The target is DUF551 domain-containing protein from the bacterium Haemophilus parahaemolyticus, and the binder is an antibody Fv, one heavy and one light variable domain. Residues are numbered sequentially along each chain.

Target sequence: MSNWIKCSERLPEVIGEFNMSHSILLYGQEDVFEPFCIFIGYMIEGNRFYSDNGECENITHWQPLPEPPREK

Starting antibody, heavy chain then light chain: VH: EVQLVESGGGLVQPGGSLRLSCATSGYIINGRSLHWMRQAPGKGLEWVAGIFTIADLISHNQRFMDRFTISVDKSTSTAYMQMNSLRAEDTAVYYCARSTSQLYSYGNHPIDVWGQGTLVTVSS VL: DIQMTQSPSSLSASVGDRVTITCRASQDVRDYLNWYQQKPGKAPKLLIYYADNLLSGVPSRFSGSGSGTDYTLTISSLQPEDFATYYCQQYYKDPRTFGQGTKVEIK

Modelled complex:
Amino acid sequence: MSNWIKCSERLPEVIGEFNMSHSILLYGQEDVFEPFCIFIGYMIEGNRFYSDNGECENITHWQPLPEPPREK
Amino acid sequence: EVQLVESGGGLVQPGGSLRLSCATSGYIINGRSLHWMRQAPGKGLEWVAGIFTIADLISHNQRFMDRFTISVDKSTSTAYMQMNSLRAEDTAVYYCARSTSQLYSYGNHPIDVWGQGTLVTVSS
Amino acid sequence: DIQMTQSPSSLSASVGDRVTITCRASQDVRDYLNWYQQKPGKAPKLLIYYADNLLSGVPSRFSGSGSGTDYTLTISSLQPEDFATYYCQQYYKDPRTFGQGTKVEIK
Repeated sequence: MSNWIKCSERLPEVIGEFNMSHSILLYGQEDVFEPFCIFIGYMIEGNRFYSDNGECENITHWQPLPEPPREK
Repeated sequence: EVQLVESGGGLVQPGGSLRLSCATSGYIINGRSLHWMRQAPGKGLEWVAGIFTIADLISHNQRFMDRFTISVDKSTSTAYMQMNSLRAEDTAVYYCARSTSQLYSYGNHPIDVWGQGTLVTVSS
Repeated sequence: DIQMTQSPSSLSASVGDRVTITCRASQDVRDYLNWYQQKPGKAPKLLIYYADNLLSGVPSRFSGSGSGTDYTLTISSLQPEDFATYYCQQYYKDPRTFGQGTKVEIK
């Protein structure tokens, strides 16, 4: 069903600008007090994950963002 | 309307310091990167540095690495570039510019809106 | 650092001419290439991003093409307002780097 990648098996590529990954879907916690859920974020050098709310915790899985809808 | 307005340029002696400001308006600064470019009189464009505001990630062009530092004050929507140990070859128009939004998107983000620039002249 | 080389450095053309400017990167930039237009005394203006995407409001006579290390800006029918200096810029890896510029002059 989904193409989740375990962080223990393979990490996102850190590329290009600011030594960070592209935006990706994350599964884990935005903070240690939050439940595990799916959200958008990215990885920076040192295998650290961020969302728009800051550094995340316990990120176990990721996958690429889907491509946007295409219009001809 | 999106606007970026640079200020703080002027005449300075070699070895001196100058702080440039970039006042932004008409957009939300968080979630985008902000960049400084320069252009010497009659010359081409050169990227100086950039900052991604959420993770406080700064990227510098290594040829300037310890002389120019950048920051953003999100509460005033203002970016800064501190320039130290200025040399005659640093004489240029300095531009600030923003990227397209980096939140909830894929790929690298182009610099899409530039300010008008502020002239820095370094001469003895 | 990725070096960007534009060709030609300058050209003279007449209104209505087809103009082609090339940009070569020292390594693959994965289509992360912009084209900017700059008129004297003004800030650069983004025309094309991601190699071939025309920014909204930019005339359709402008187009971008290429991939890998070789990219092209084309103006299909030059207009009087198109006399300017054009720059390519890669944004694949920091430091972002510009080509040296191509000045398009009226003949």

The site combines a loop and neighbouring strands. On the loop, target Glu17 offers negative charge, while Phe18 and Met20 offer greasy surface. Strand residues Tyr42, Ile44 and Tyr50 extend that surface, and Asp52 adds a second negative charge at its edge. In the starting model, heavy Phe52 and Leu57 cover the greasy part, and light Arg96 forms a salt bridge with Glu17. Structures and binding effects alike are computed here; no experiment stands behind them.

Each candidate below changes the current lead, which at first is the starting antibody.

## Light 92 and 93

Light Tyr92 only grazes target Gly16 and Glu17, while its neighbour Lys93 rests against Gly16. What happens with two mutations together, light tyrosine 92 to arginine and light lysine 93 to leucine?

Result: The candidate ranks level with the current lead, which stays unchanged. Arg92 still only grazes Gly16 and Glu17, and Leu93 finds no lasting partner on the target. Positive charge near Glu17 probably brings little when it makes no firm contact.

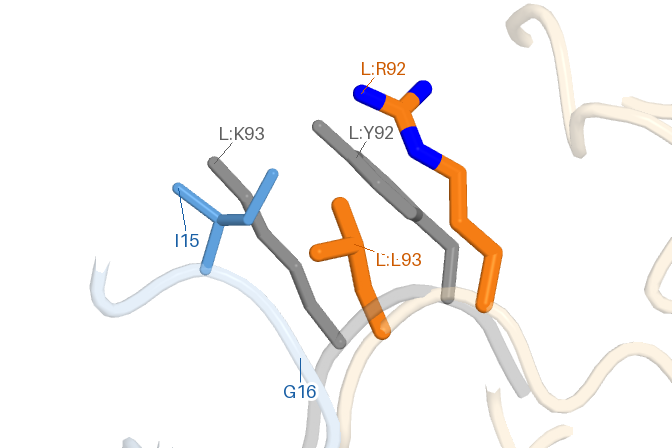
Light tyrosine 92 to arginine and lysine 93 to leucine, in orange over the old gray side chains, with target Ile15 and Gly16 in blue. Each close-up shows one of several predicted models, with close polar atoms joined by dashes; only those that persist from model to model count as bonds in the text.

## Heavy 50 and 58

Heavy Gly50 and Ile58 both lie at the edge of target Phe18, touching it only lightly. Can this spot take heavy glycine 50 to threonine along with heavy isoleucine 58 to valine?

Result: The pair is predicted to impair binding, and the current lead stays. The model gives no trustworthy placement for either new side chain, so there are no new contacts to read. Threonine's extra bulk where glycine had none may be the problem, but the two mutations are not separated.

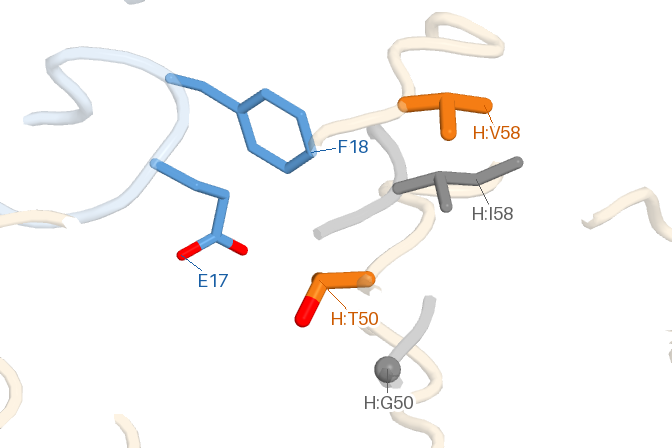
Heavy glycine 50 to threonine and isoleucine 58 to valine, near target Glu17 and Phe18.

## Heavy 52 and 55

Heavy Phe52 covers target Phe18, Met20 and Tyr42, and heavy Ala55 sits against Tyr50. How does a candidate fare with heavy phenylalanine 52 to tyrosine and heavy alanine 55 to glycine?

Result: There is no real change in rank, so the current lead remains. Tyr52 keeps Phe18 and Met20 but loses Tyr42, and Gly55 has no steady contact. Elsewhere, heavy Tyr106 gains target Glu67, while heavy His109 loses a hydrogen bond to Glu17. Tyrosine is still a large aromatic, which may be why so much of the old contact survives.

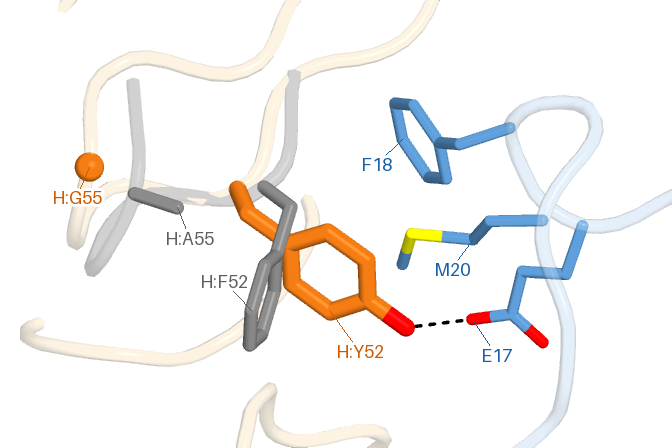
Heavy phenylalanine 52 to tyrosine and alanine 55 to glycine, with the old binder laid onto the new pose and target Glu17, Phe18 and Met20 drawn.

## Heavy 52 alone

The lead still has heavy Phe52 against Phe18, Met20 and Tyr42. Does the greasy patch need an aromatic ring there, or will heavy phenylalanine 52 to leucine serve?

Result: The modelled interface improves, and this candidate becomes the current lead. Leu52 touches the same three residues. Nearby, heavy Ile54 adds Tyr50 and Gly54 to its contact with Asp52, although heavy Tyr104 gives up its hydrogen bond to Asp52. The likely lesson is that a smaller nonpolar side chain satisfies the patch and lets its neighbours settle differently.

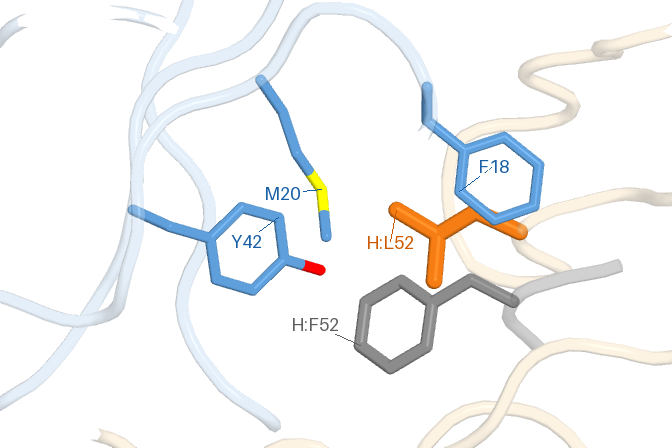
Heavy phenylalanine 52 to leucine, with target Phe18, Met20 and Tyr42.

## Heavy 55, a larger side chain

Heavy Ala55 is small and rests on target Tyr50. Would an aromatic partner do more, through heavy alanine 55 to phenylalanine?

Result: This candidate ranks worse, and the current lead holds. Phe55 has no reliable position in the model. Since this is the only mutation, the loss belongs to it, and a likely cause is that the ring is too big for the space alanine fills.

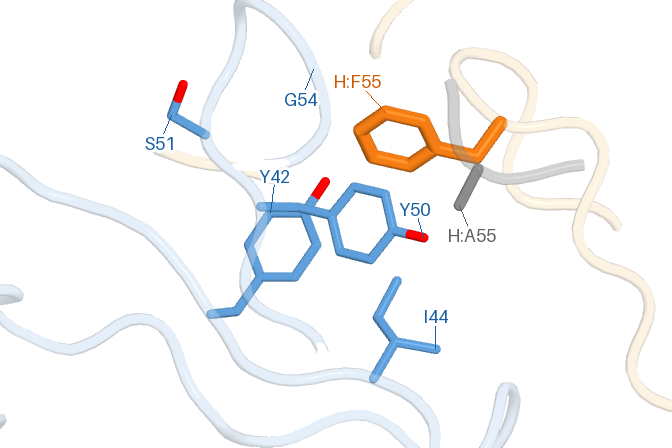
Heavy alanine 55 to phenylalanine, with target Tyr42, Ile44, Tyr50, Ser51 and Gly54.

## Heavy 54 and 103

Heavy Ile54 touches Tyr50, Asp52 and Gly54, and heavy Leu103 touches Asp52. What follows from heavy isoleucine 54 to leucine combined with heavy leucine 103 to glutamine?

Result: Binding is predicted to weaken, so the lead is kept. Neither new residue is placed with confidence. Swapping nonpolar Leu103 for a polar side chain may cost greasy contact, but the candidate cannot show which mutation matters more.

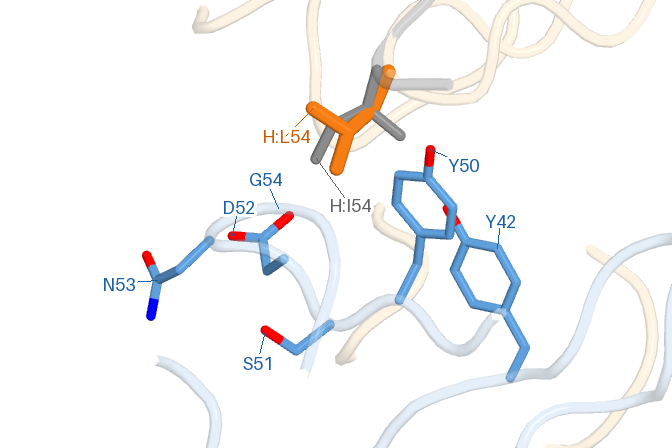
Heavy isoleucine 54 to leucine, with target Tyr42, Tyr50, Ser51, Asp52, Asn53 and Gly54.

## Heavy 55, a rigid side chain

Heavy Ala55 still sits against target Tyr50. Proline is only modestly larger but stiffens the backbone. Is heavy alanine 55 to proline tolerated?

Result: The modelled interface deteriorates, and the current lead is unchanged. Pro55 has no dependable pose, so the contacts do not explain the loss; proline's rigidity is one possible reason.

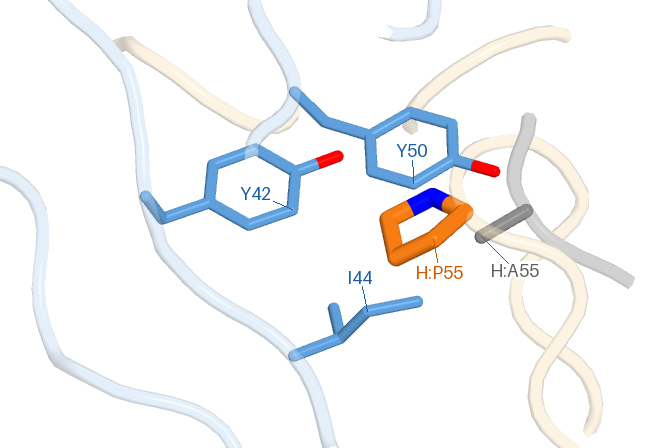
Heavy alanine 55 to proline, with the variant laid onto the earlier design's pose and target Tyr42, Ile44 and Tyr50 drawn.

## Heavy 54 and 108

Heavy Ile54 touches Tyr50, Asp52 and Gly54. Heavy Asn108 rests on Glu17 and hydrogen-bonds to His22. What do heavy isoleucine 54 to methionine and heavy asparagine 108 to phenylalanine do as a pair?

Result: The pair is predicted to improve binding by a large margin, and it becomes the current lead. Met54 keeps all three contacts, while Phe108 sits against His22. Heavy Trp47 and Ser59 now reach Glu17, though heavy His109 loses its hydrogen bonds there. More nonpolar surface against a largely greasy site is a reasonable explanation, but the gain cannot be divided between the two.

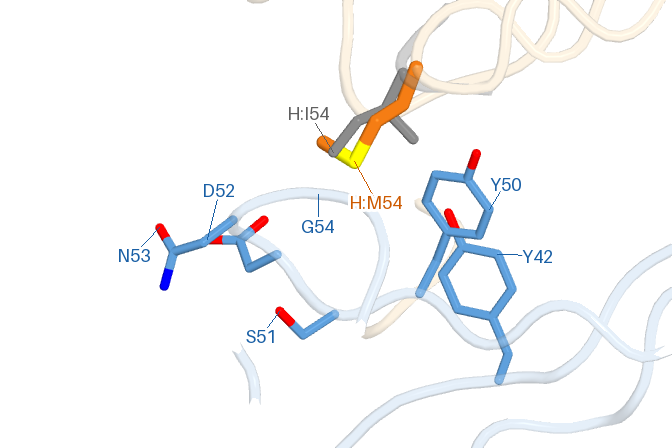
Heavy isoleucine 54 to methionine, with target Tyr42, Tyr50, Ser51, Asp52, Asn53 and Gly54.

## Heavy 33 and 104

Heavy Ser33 is a small residue against Phe18, and heavy Tyr104 now merely brushes Asp52. Can the lead accept heavy serine 33 to tyrosine with heavy tyrosine 104 to glutamate?

Result: The candidate ranks far worse, and the lead stays. The model is unsure where both new side chains go. Glutamate would bring negative charge towards Asp52, a plausible source of trouble, although the bulkier Tyr33 may contribute too.

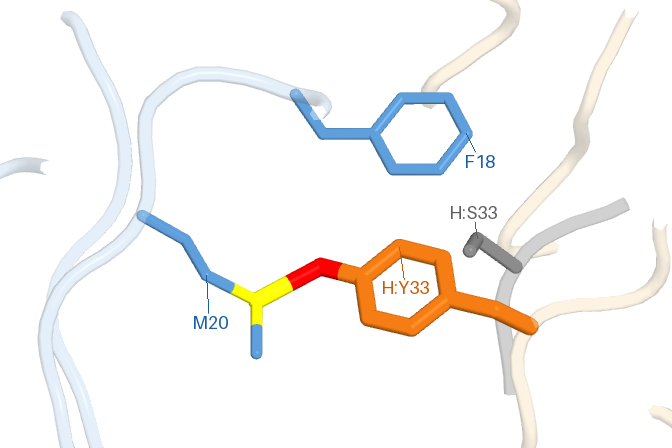
Heavy serine 33 to tyrosine, with target Phe18 and Met20.

## Heavy 107 and light 91

Heavy Gly107 lightly touches His22 and Ser23, while light Tyr91 rests on Ile15. What is the effect of heavy glycine 107 to glutamate together with light tyrosine 91 to phenylalanine?

Result: Binding is predicted to suffer badly, and the current lead is retained. Glu107 just grazes His22, and Phe91 leaves Ile15 to skim Gly16 and Glu17. Further away, heavy Met54 loses Tyr50 and Gly54. The contacts show a disturbed interface, but not which mutation starts it.

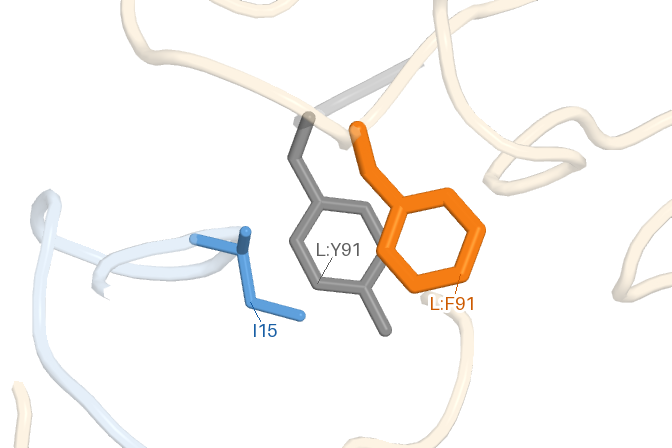
Light tyrosine 91 to phenylalanine, with target Ile15.

## Heavy 102 and light 94

Heavy Gln102 lies against Met20 and Tyr42, and its backbone hydrogen-bonds to Ser23. Light Asp94 sits against Glu17. How does the lead respond to heavy glutamine 102 to methionine and light aspartate 94 to glycine?

Result: The candidate ranks better and becomes the current lead. Met102 keeps every contact Gln102 had, including the backbone hydrogen bond, and Gly94 only skims Gly16 and Glu17. Heavy His35 gains Glu17, while light Tyr91 loses Ile15. Removing a negative charge beside Glu17 probably helps, but the shares of the two mutations remain unknown.

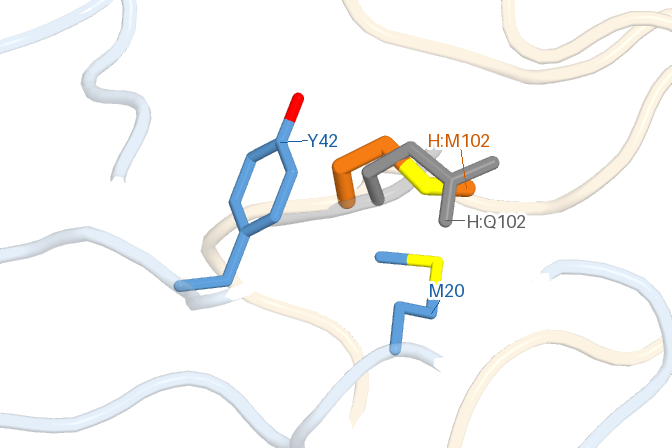
Heavy glutamine 102 to methionine, with target Met20 and Tyr42.

## Heavy 103 alone

Heavy Leu103 now touches Ile40, Gly41, Tyr42 and Asp52, and its backbone hydrogen-bonds to Ser23. Could a small polar residue do this job, through heavy leucine 103 to serine?

Result: The modelled interface deteriorates, so the lead is kept. Ser103 does hydrogen-bond to Asp52, and heavy Tyr106 gains contacts with His22 and Leu65. These apparently do not repay the lost nonpolar contact of leucine.

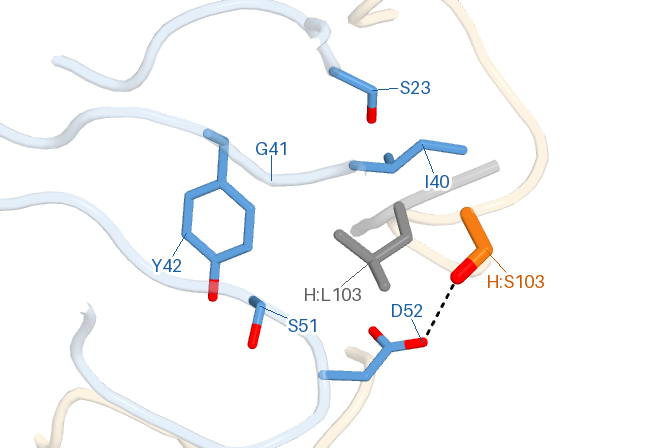
Heavy leucine 103 to serine, with target Ser23, Ile40, Gly41, Tyr42, Ser51 and Asp52.

## Heavy 50 and 103

Heavy Gly50 grazes Phe18, and heavy Leu103 has the broad contacts just described. What if heavy glycine 50 to valine joins heavy leucine 103 to aspartate?

Result: This candidate ranks far worse, leaving the lead in place. The whole pose shifts. Val50 gains Glu17 and Phe18, but Asp103 has no steady partner, and heavy Ser33 and His35 lose Phe18. Bringing a negative charge near Asp52 is a likely fault, though Val50 may share the blame.

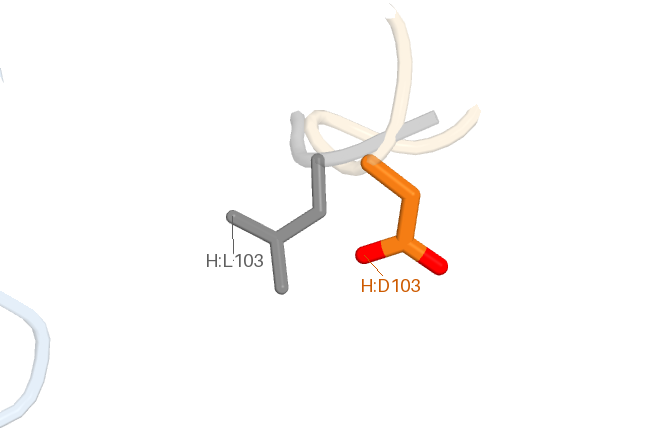
Heavy leucine 103 to aspartate, with the old binder laid onto the new pose and no target residue close enough to be drawn.

## Heavy 52 and 54

Heavy Leu52 covers Phe18 and Met20, and heavy Met54 covers Tyr50, Asp52 and Gly54. Would the site prefer heavy leucine 52 to phenylalanine with heavy methionine 54 to lysine?

Result: The pair is predicted to impair binding, and the current lead stands. Phe52 touches Phe18, Met20 and Tyr42, and Lys54 forms a salt bridge with Asp52. That new charge pairing seems not to make up for Met54's lost contact with Tyr50 and Gly54, though Phe52 may also play a part.

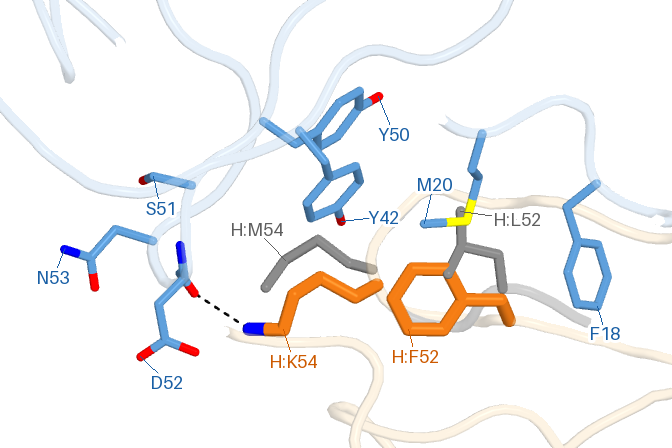
Heavy methionine 54 to lysine and leucine 52 to phenylalanine, with target Phe18, Met20, Tyr42, Tyr50, Ser51, Asp52 and Asn53.

## Heavy 50 and 57

Heavy Gly50 barely meets Phe18, and heavy Leu57 rests on it. What becomes of the interface with heavy glycine 50 to glutamate and heavy leucine 57 to phenylalanine?

Result: It ranks far worse, and the current lead is not replaced. Phe57 still touches Phe18, but Glu50 sits against Glu17 and Phe18, while heavy Ser33 and His35 lose Phe18. Two like charges close together are the likeliest reason, though Phe57 is not cleared.

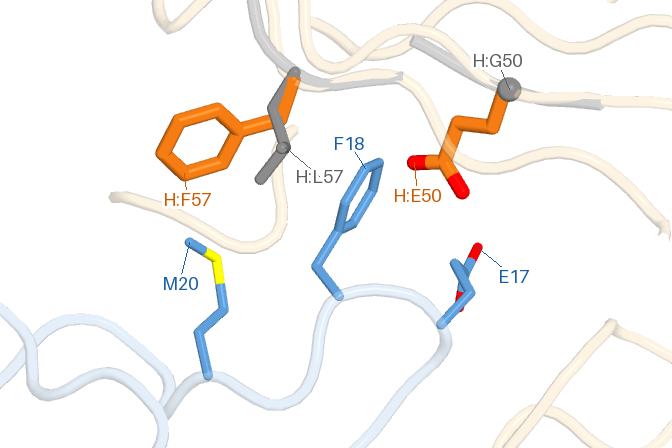
Heavy leucine 57 to phenylalanine and glycine 50 to glutamate, with the old binder laid onto the new pose and target Glu17, Phe18 and Met20 drawn.

## The best design and what the target wants

The overall best is the lead from the heavy 102 and light 94 candidate. It carries heavy Leu52, Met54, Met102 and Phe108 and light Gly94, and it ranks far better than the start.

Final antibody, heavy chain then light chain: VH: EVQLVESGGGLVQPGGSLRLSCATSGYIINGRSLHWMRQAPGKGLEWVAGILTMADLISHNQRFMDRFTISVDKSTSTAYMQMNSLRAEDTAVYYCARSTSMLYSYGFHPIDVWGQGTLVTVSS VL: DIQMTQSPSSLSASVGDRVTITCRASQDVRDYLNWYQQKPGKAPKLLIYYADNLLSGVPSRFSGSGSGTDYTLTISSLQPEDFATYYCQQYYKGPRTFGQGTKVEIK

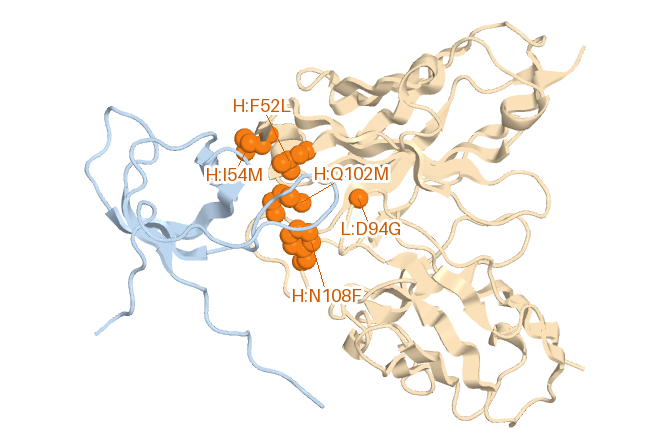
The whole final complex, with the target pale blue, the binder pale orange and the side chains that differ from the start shown as orange spheres.

The predictions favor a binder that lays nonpolar side chains over the greasy centre of this site. At heavy 52, leucine is the best choice seen against Phe18 and Met20. At heavy 103, leucine is worth keeping: serine alone ranks worse, and glutamine and aspartate appear only in losing pairs. Methionine at heavy 54 and 102 and phenylalanine at heavy 108 belong to the best design, but each arrived with a partner, so their separate value is unproven.

Small residues matter too. Heavy 55 favors alanine over phenylalanine or proline, while glycine there, tried beside another mutation, made no difference. Heavy Gly50 also looks worth keeping, since threonine, valine and glutamate all appear in losing pairs.

For charge, the target's Glu17 and Asp52 suggest avoiding added acids nearby. Light Arg96 keeps its salt bridge with Glu17 in the final model, and light Arg30 forms one with Glu13. Yet the lysine at heavy 54 shows that a new salt bridge need not bring a predicted gain when it replaces good nonpolar contact.